Student: The target is the intracellular proteinase inhibitor BsuPI domain-containing protein from Halolamina.

Target sequence: MLETSLRSQRRDGALAFDLTVENRGDDPVELTFPDAQRLRVSLYPADADGEAAPIWRSDADRMFAQVLGSETIPAGESVTFSTAWKEPEPGEYHAVGEMTCQDRDVTAEETVLI

Starting nanobody, numbered sequentially: ELQLVESGGGLVQAGGSLTVSCAASGFTFHFYGLGWSRQAPGKERELVAYIKGGGSTEYEDTVKGRFTISRDNAKNTLYLQMNSLKPEDTAMYYCARRGPYNSDRFYWGQGTQVTVSG

Computed backbone of the complex, before any changes:
């Protein structure tokens, strides 16, 4: 059983996002990935639904090495993945953080006010 | 963690009505589009009704006018009202949540059986 959380913090003019994934189960969890990407964060206006286009995505202008990979989370342990919005604009947003794995829904959400 | 728990299935005579419901947790309910899929024995799963976070709905042609999807965002609950049921509607009915950002990917629960006799 995975437990996820998304946190945001201002750092040096940017807004940093940390997705933490904790394995609360008794067995290791292996997540598989089609490329080198691990985390995607998407921001929406606070009153939008998920059918709307995000106003910002962490991967919008990025390319990733096309290398299959995996992340193993040992039982009882957690891992954290991070990205940043380098030129954040003031406002209230709904943030969605997700691991870009193929095999399960690993997401967390946070309301962001900046 | 995402959880979708369906209930309300059962046996009903043709021409009858039934409401199935889905209790949802582990995600921001009002943000996501939700739907009902069904799978009859030997057939592929098909999405029969969909409702967006904003409330607009879509239906598969064979259920249009007979089925009504709705959501109660205060209770994190999704419903499917099924009227004028036919034996062809017999299936396992699954609550489904769409992935974020208009994803083609859905996540679903364990399902509830609806059996239409006659």
């Amino acid at each position: 059983m995975l437990e996820t959380s998304l946190r945001s913090q201002r750092r040096d003019g940017a807004l940093a996002f940390d997705l933490t994934v904790e394995n609360r189960g008794d067995d290791p969890v292996e997540l598989t990935f089609p490329d080198a990407q691990r985390l995607r964060v998407s921001l929406y206006p606070a009153d939008a639904d998920g059918e709307a286009a995000p106003i910002w995505r962490s991967d919008a202008d990025r390319m990733f090495a096309q290398v299959l990979g995996s992340e193993t989370i040992p039982a009882g342990e957690s891992v954290t993945f991070s990205t940043a919005w380098k030129e954040p604009e003031p406002g209230e947003y709904h943030a969605v953080g997700e691991m870009t794995c193929q095999d399960r829904d690993v997401t967390a959400e946070e309301t962001v006010l900046i | 963690e995402l959880q979708l728990v369906e209930s309300g299935g059962g046996l009903v005579q043709a021409g009858g009505s039934l409401t199935v419901s889905c209790a949802a947790s582990g995600f921001t309910f009002h943000f996501y589009g939700l739907g009902w899929s069904r799978q009859a024995p030997g057939k592929e799963r098909e999405l029969v009704a969909y409702i967006k976070g904003g409330g607009s709905t879509e239906y598969e042609d064979t259920v249009k006018g007979r089925f009504t999807i709705s959501r109660d965002n205060a209770k994190n609950t999704l419903y499917l009202q099924m009227n004028s049921l036919k034996p062809e509607d017999t299936a396992m009915y699954y609550c489904a949540r769409r992935g974020p950002y208009n994803s083609d990917r859905f996540y679903w629960g364990q399902g509830t059986q609806v059996t239409v006799s006659g």

Tutor: All structures and binding changes here are computational predictions, not observations.

Student: Suppose F31->S, Y50->R and R97->K are introduced into the binder. What happens to its predicted binding?

Tutor: It probably weakens greatly. In the starting design, our parent, F31 nestles among target Y44, D49, G50, H94 and V96, Y50 hydrogen-bonds to target E51, and R97 forms a salt bridge with target D105. The mutant cannot be placed reliably, so no single substitution takes the blame.

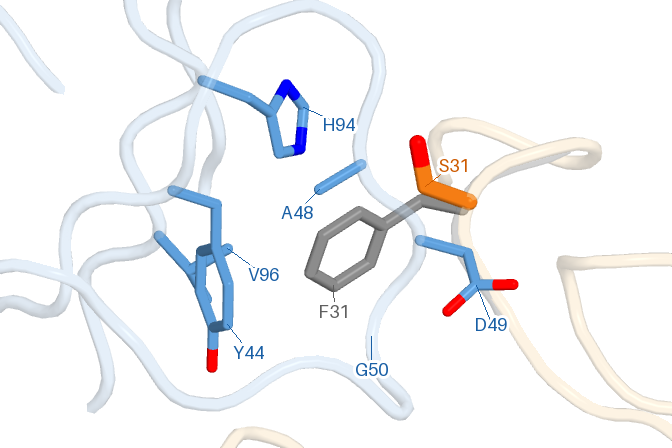
F31->S overlaid on the parent's pose, with the old side chain gray, the new one orange, and target residues including Y44, H94 and V96 blue. Here and below, any dashes link polar atoms that lie close in one sampled model; the description keeps to bonds found in a majority of the models.

Student: I'm considering ordering F31->S alone. Is it predicted to bind better or worse than the parent?

Tutor: Far worse; modelled binding drops, again without a credible pose. Serine could still make F31's backbone hydrogen bond to target G50, so the likely loss is the ring filling that partly hydrophobic patch.

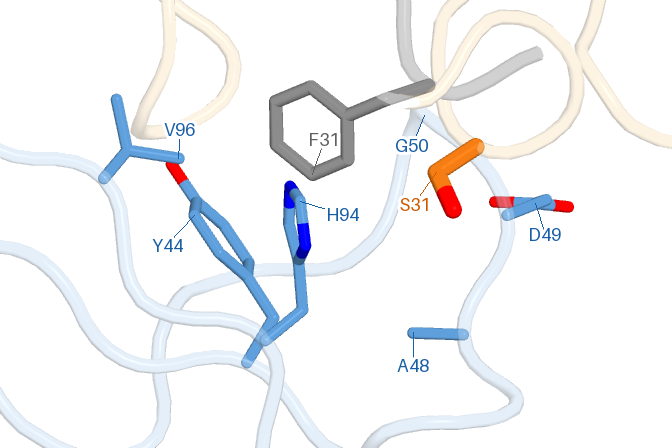
F31->S beside target Y44, G50, H94 and V96.

Student: How does G53->N with R105->Q compare with the parent in predicted affinity?

Tutor: It is predicted to fall far short. Binder G53 grazes target D49, and R105 hydrogen-bonds to the backbone of target Q102. Asparagine may crowd the CDR2 loop, while glutamine gives up reach and charge, but the mutant's placement is too uncertain to tell.

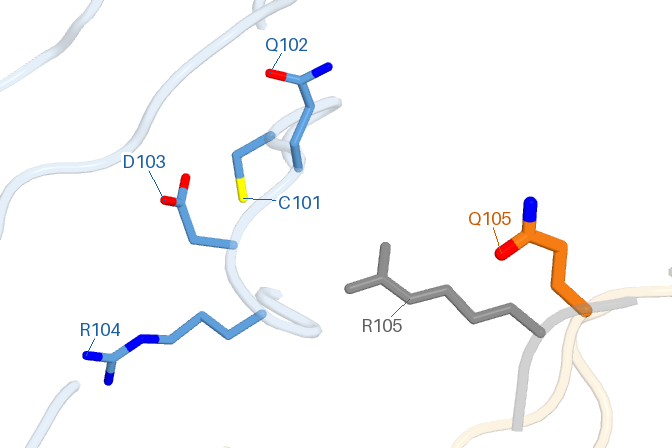
R105->Q near target Q102, D103 and R104.

Student: Does R98->E weaken or strengthen the binder's modelled grip?

Tutor: It weakens the predicted grip severely, leaving no dependable pose. R98 forms a salt bridge with target E51, so glutamate presumably turns attraction into repulsion.

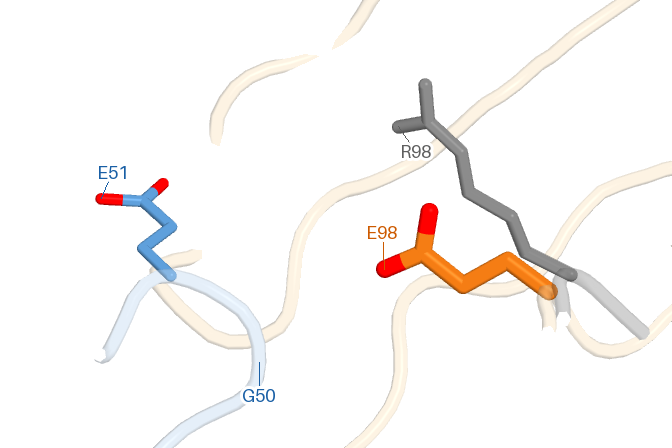
R98->E beside target G50 and E51.

Student: What is the expected outcome of G53->L, G54->P and R105->F?

Tutor: Probably much diminished binding, with no settled pose. The backbone of binder G54 hydrogen-bonds to target D49, and proline may distort that turn. Leucine adds bulk next door, and phenylalanine cannot replace R105's hydrogen bond. Any of these could contribute.

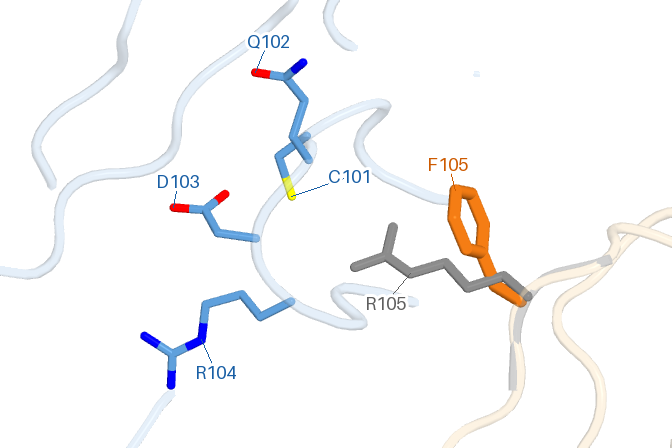
R105->F overlaid on the parent's pose, near target Q102 and D103.

Student: Suppose F31->N, Y32->F and R98->S go in together. What is predicted?

Tutor: Binding likely weakens sharply, and the mutant has no trustworthy placement. It gives up F31's ring, the charge that pairs with target E51, and the hydroxyl of Y32, a residue that hydrogen-bonds to target E109. Their separate costs are unknown.

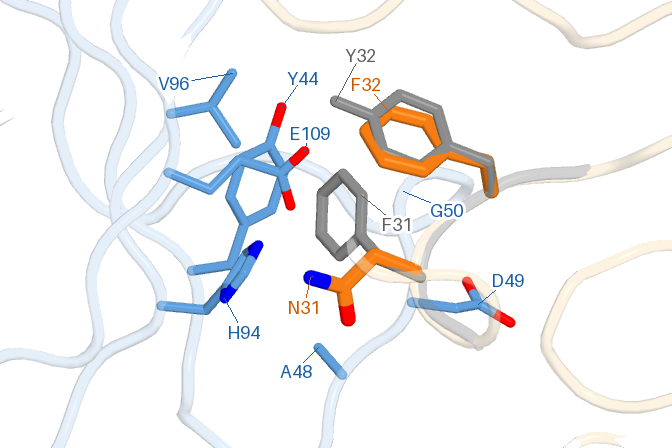
F31->N and Y32->F overlaid on the parent's pose, near target Y44, V96 and E109.

Student: If I order Y107->W, should I expect better or worse binding?

Tutor: Better; predicted binding improves. In CDR3, tyrosine rests against target D105, whereas tryptophan also reaches target R104. Its broader ring plausibly covers more of that loop. This mutant becomes the parent.

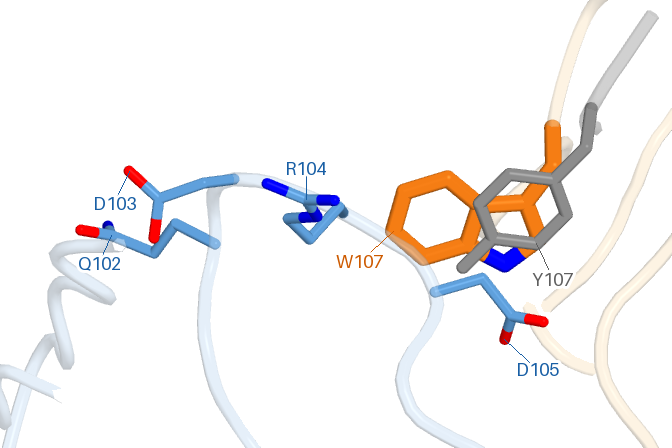
Y107->W beside target R104 and D105.

Student: How does K52->R with W107->Y compare with that parent?

Tutor: It falls short in predicted affinity. Either residue at binder position 52 lies against target E51, while tyrosine at 107 loses the contact with target R104. That reversal is the likelier cause, and W107 stays.

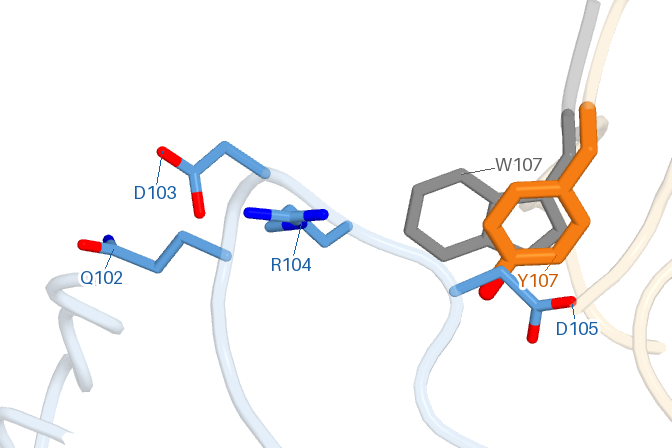
W107->Y beside target R104 and D105.

Student: Do G54->N and R97->I loosen or tighten the modelled grip?

Tutor: They loosen it drastically in the prediction, and no convincing complex emerges. Isoleucine cannot keep the salt bridge to target D105, and asparagine may disturb the glycine turn beside target D49.

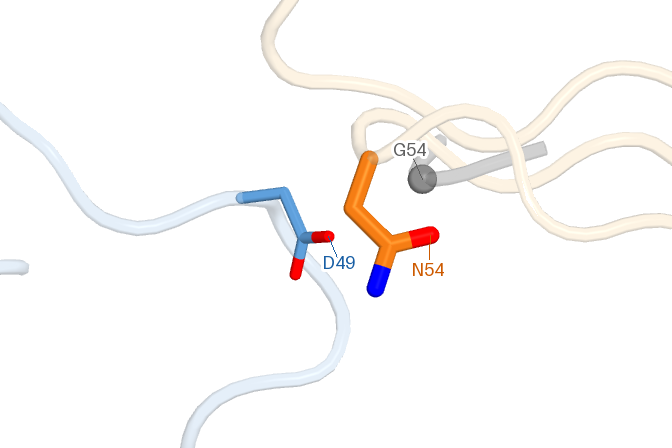
G54->N beside target D49.

Student: What is the expected outcome of Y32->W, K52->R and R98->K?

Tutor: Probably improved binding, and all three carry forward. W32 keeps the contact and hydrogen bond with target E109 and adds target V96, as suits a larger ring that still donates a hydrogen bond. R52 stays against target E51, and binder Y50 now leans on it too, although K98 only brushes it where R98 made a salt bridge. The extra packing may outweigh that loss, but no substitution is isolated.

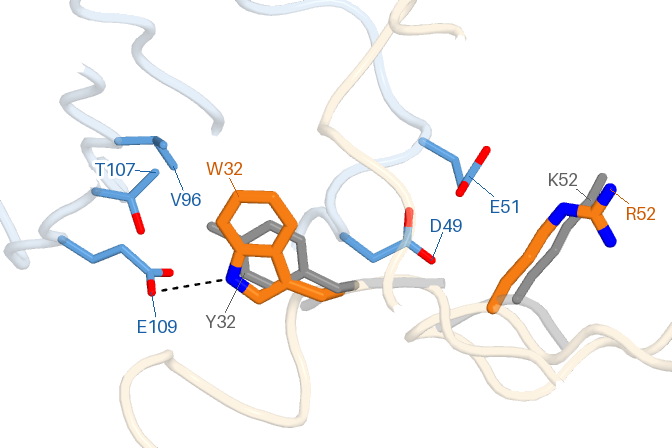
Y32->W and K52->R with target D49, E51, V96 and E109.

Student: Suppose K98->Y and P100->Y are introduced. What happens?

Tutor: Binding probably weakens a great deal. P100 touches target E98 in this parent; Y100 adds a hydrogen bond to it and contacts with target Y44 and G50. However, Y98 finds no lasting partner, Y50 stops leaning on target E51, and R105 trades its bond to target Q102 for a salt bridge with target E98. The new contacts apparently cannot offset the rearrangement and lost charge.

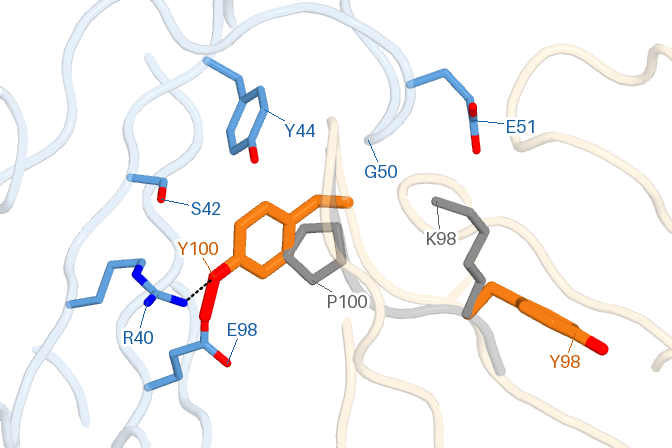
P100->Y and K98->Y with target Y44, G50, E51 and E98.

Student: I'm deciding whether to order R97->N. Is it expected to bind better or worse?

Tutor: Much worse; computed binding drops. Short, neutral asparagine loses the salt bridge to target D105. Hydrogen bonds from binder Y101 to target G50 and binder R105 to target Q102 also vanish, suggesting that R97 helps position CDR3.

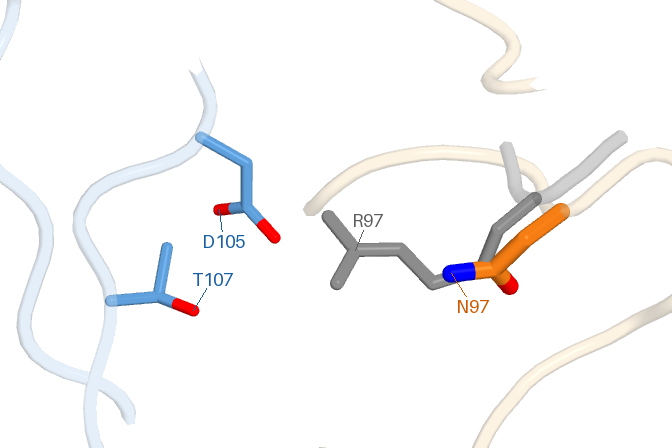
R97->N near target D105 and T107.

Student: How does W107->Y alone compare with the parent?

Tutor: Its predicted affinity falls short. Tryptophan here spans target D103, R104 and D105, while tyrosine reaches only D105, which supports the value of the wider ring.

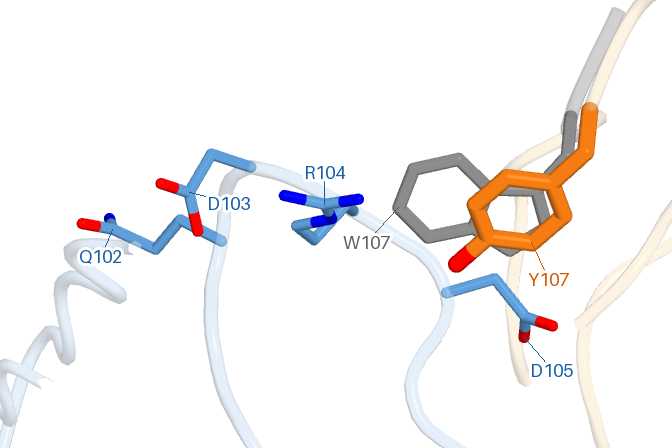
W107->Y beside target D103, R104 and D105.

Student: Do E58->K and P100->L weaken or strengthen the modelled grip?

Tutor: They strengthen the predicted grip, and both enter the parent. Where proline touches target E98, leucine settles against target Y44 and V96, natural partners for a hydrophobic side chain. Binder F31 gains contact with target A48, R52 bridges to target D49, and K98 sits more closely against target E51. Position 58 has no stable contact either way, so leucine is the more obvious explanation, though lysine might help by complementing the acidic target from a distance.

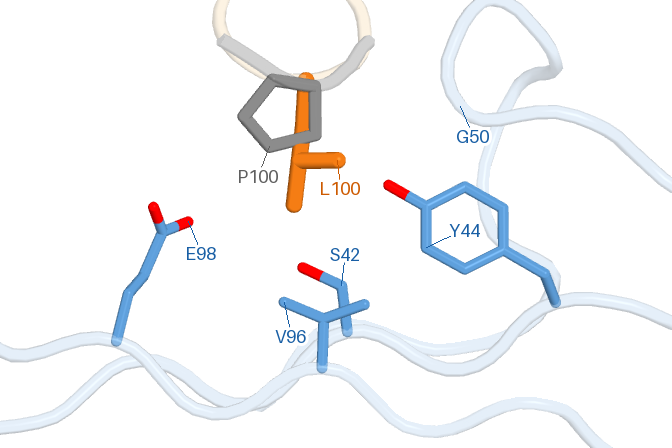
P100->L with target Y44, V96 and E98.

Student: What is the expected outcome of G53->K, R97->I and K98->E?

Tutor: Probably greatly diminished binding, with no reliable pose. In this parent, G53's backbone hydrogen-bonds to target D49, while R97 and K98 pair with target D105 and E51. Removing one charge and reversing the other likely breaks both salt bridges; the effect at 53 cannot be separated.

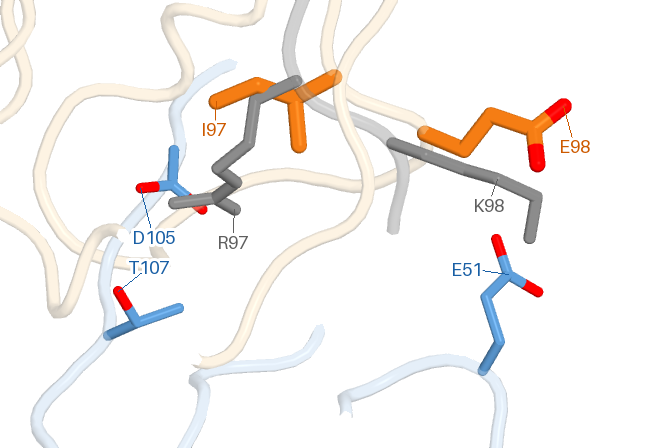
K98->E and R97->I overlaid on the parent's pose, near target E51 and D105.

Student: Suppose W32->Y, L100->P and W107->Y are made together. What follows?

Tutor: Binding likely weakens by a wide margin. Y32 loses target V96, P100 merely skims the surface, and Y107 loses target D103 and R104. Binder F31, G53 and K98 also shed contacts, and a new salt bridge from R52 to target E51 apparently cannot compensate.

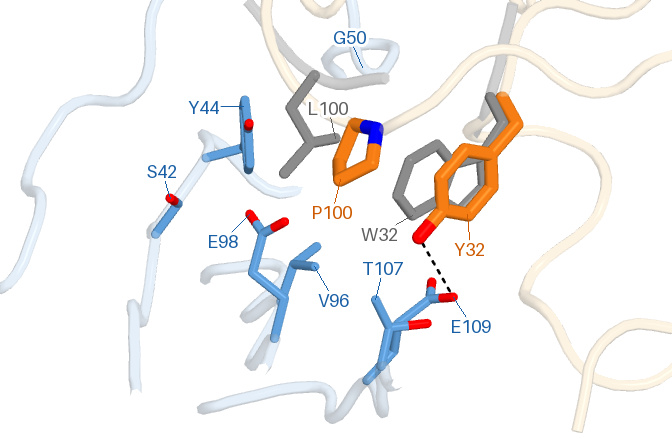
L100->P and W32->Y with target Y44, V96 and E109.

Student: If I order L100->M, should it bind better or worse?

Tutor: Worse; predicted binding drops. Methionine keeps leucine's contacts with target Y44 and V96 and adds target E98. Yet binder F31 loses target A48, K98 its salt bridge to target E51, and Y101 its backbone bond to target G50. The longer, flexible chain may seat the loops less well.

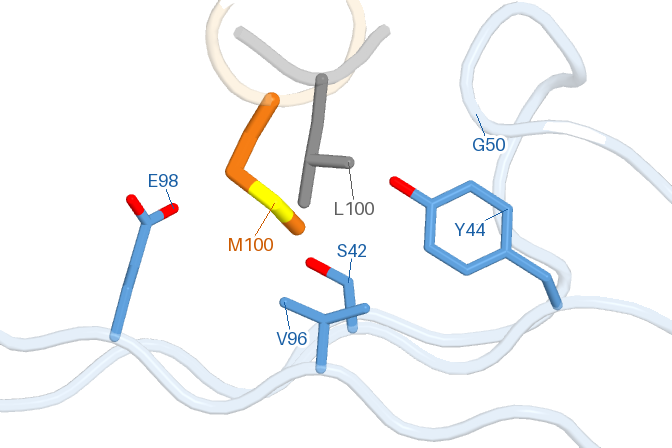
L100->M with target Y44, V96 and E98.

Student: Which design is best overall?

Tutor: The one carrying Y32->W, K52->R, E58->K, R98->K, P100->L and Y107->W. It is predicted to bind far better than the start, with a confidently modelled interface.

Final sequence: ELQLVESGGGLVQAGGSLTVSCAASGFTFHFWGLGWSRQAPGKERELVAYIRGGGSTKYEDTVKGRFTISRDNAKNTLYLQMNSLKPEDTAMYYCARKGLYNSDRFWWGQGTQVTVSG

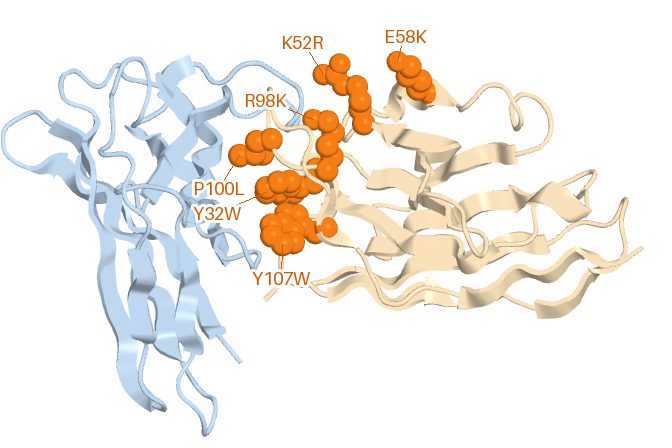
The final complex, with the target pale blue, the binder pale orange and side chains that differ from the start as orange spheres.

Student: What does this target want from a binder?

Tutor: The predictions favor hydrophobic side chains around target Y44 and V96: a ring at binder position 31, leucine rather than methionine at 100, and probably tryptophan at 32, which also bonds to target E109 but is never changed alone. At binder 107, they prefer tryptophan to tyrosine for covering target D103 to D105.

They also favor positive charges facing the target's acids: binder R97 toward D105, lysine or arginine at 98 toward E51, and perhaps R52 toward D49. Avoid a small polar residue at 31, a neutral one at 97 or an acid at 98. Keeping binder G53, G54 and R105 looks prudent, though that evidence comes only from combined substitutions. Added contacts seem to help most when the surrounding ones survive.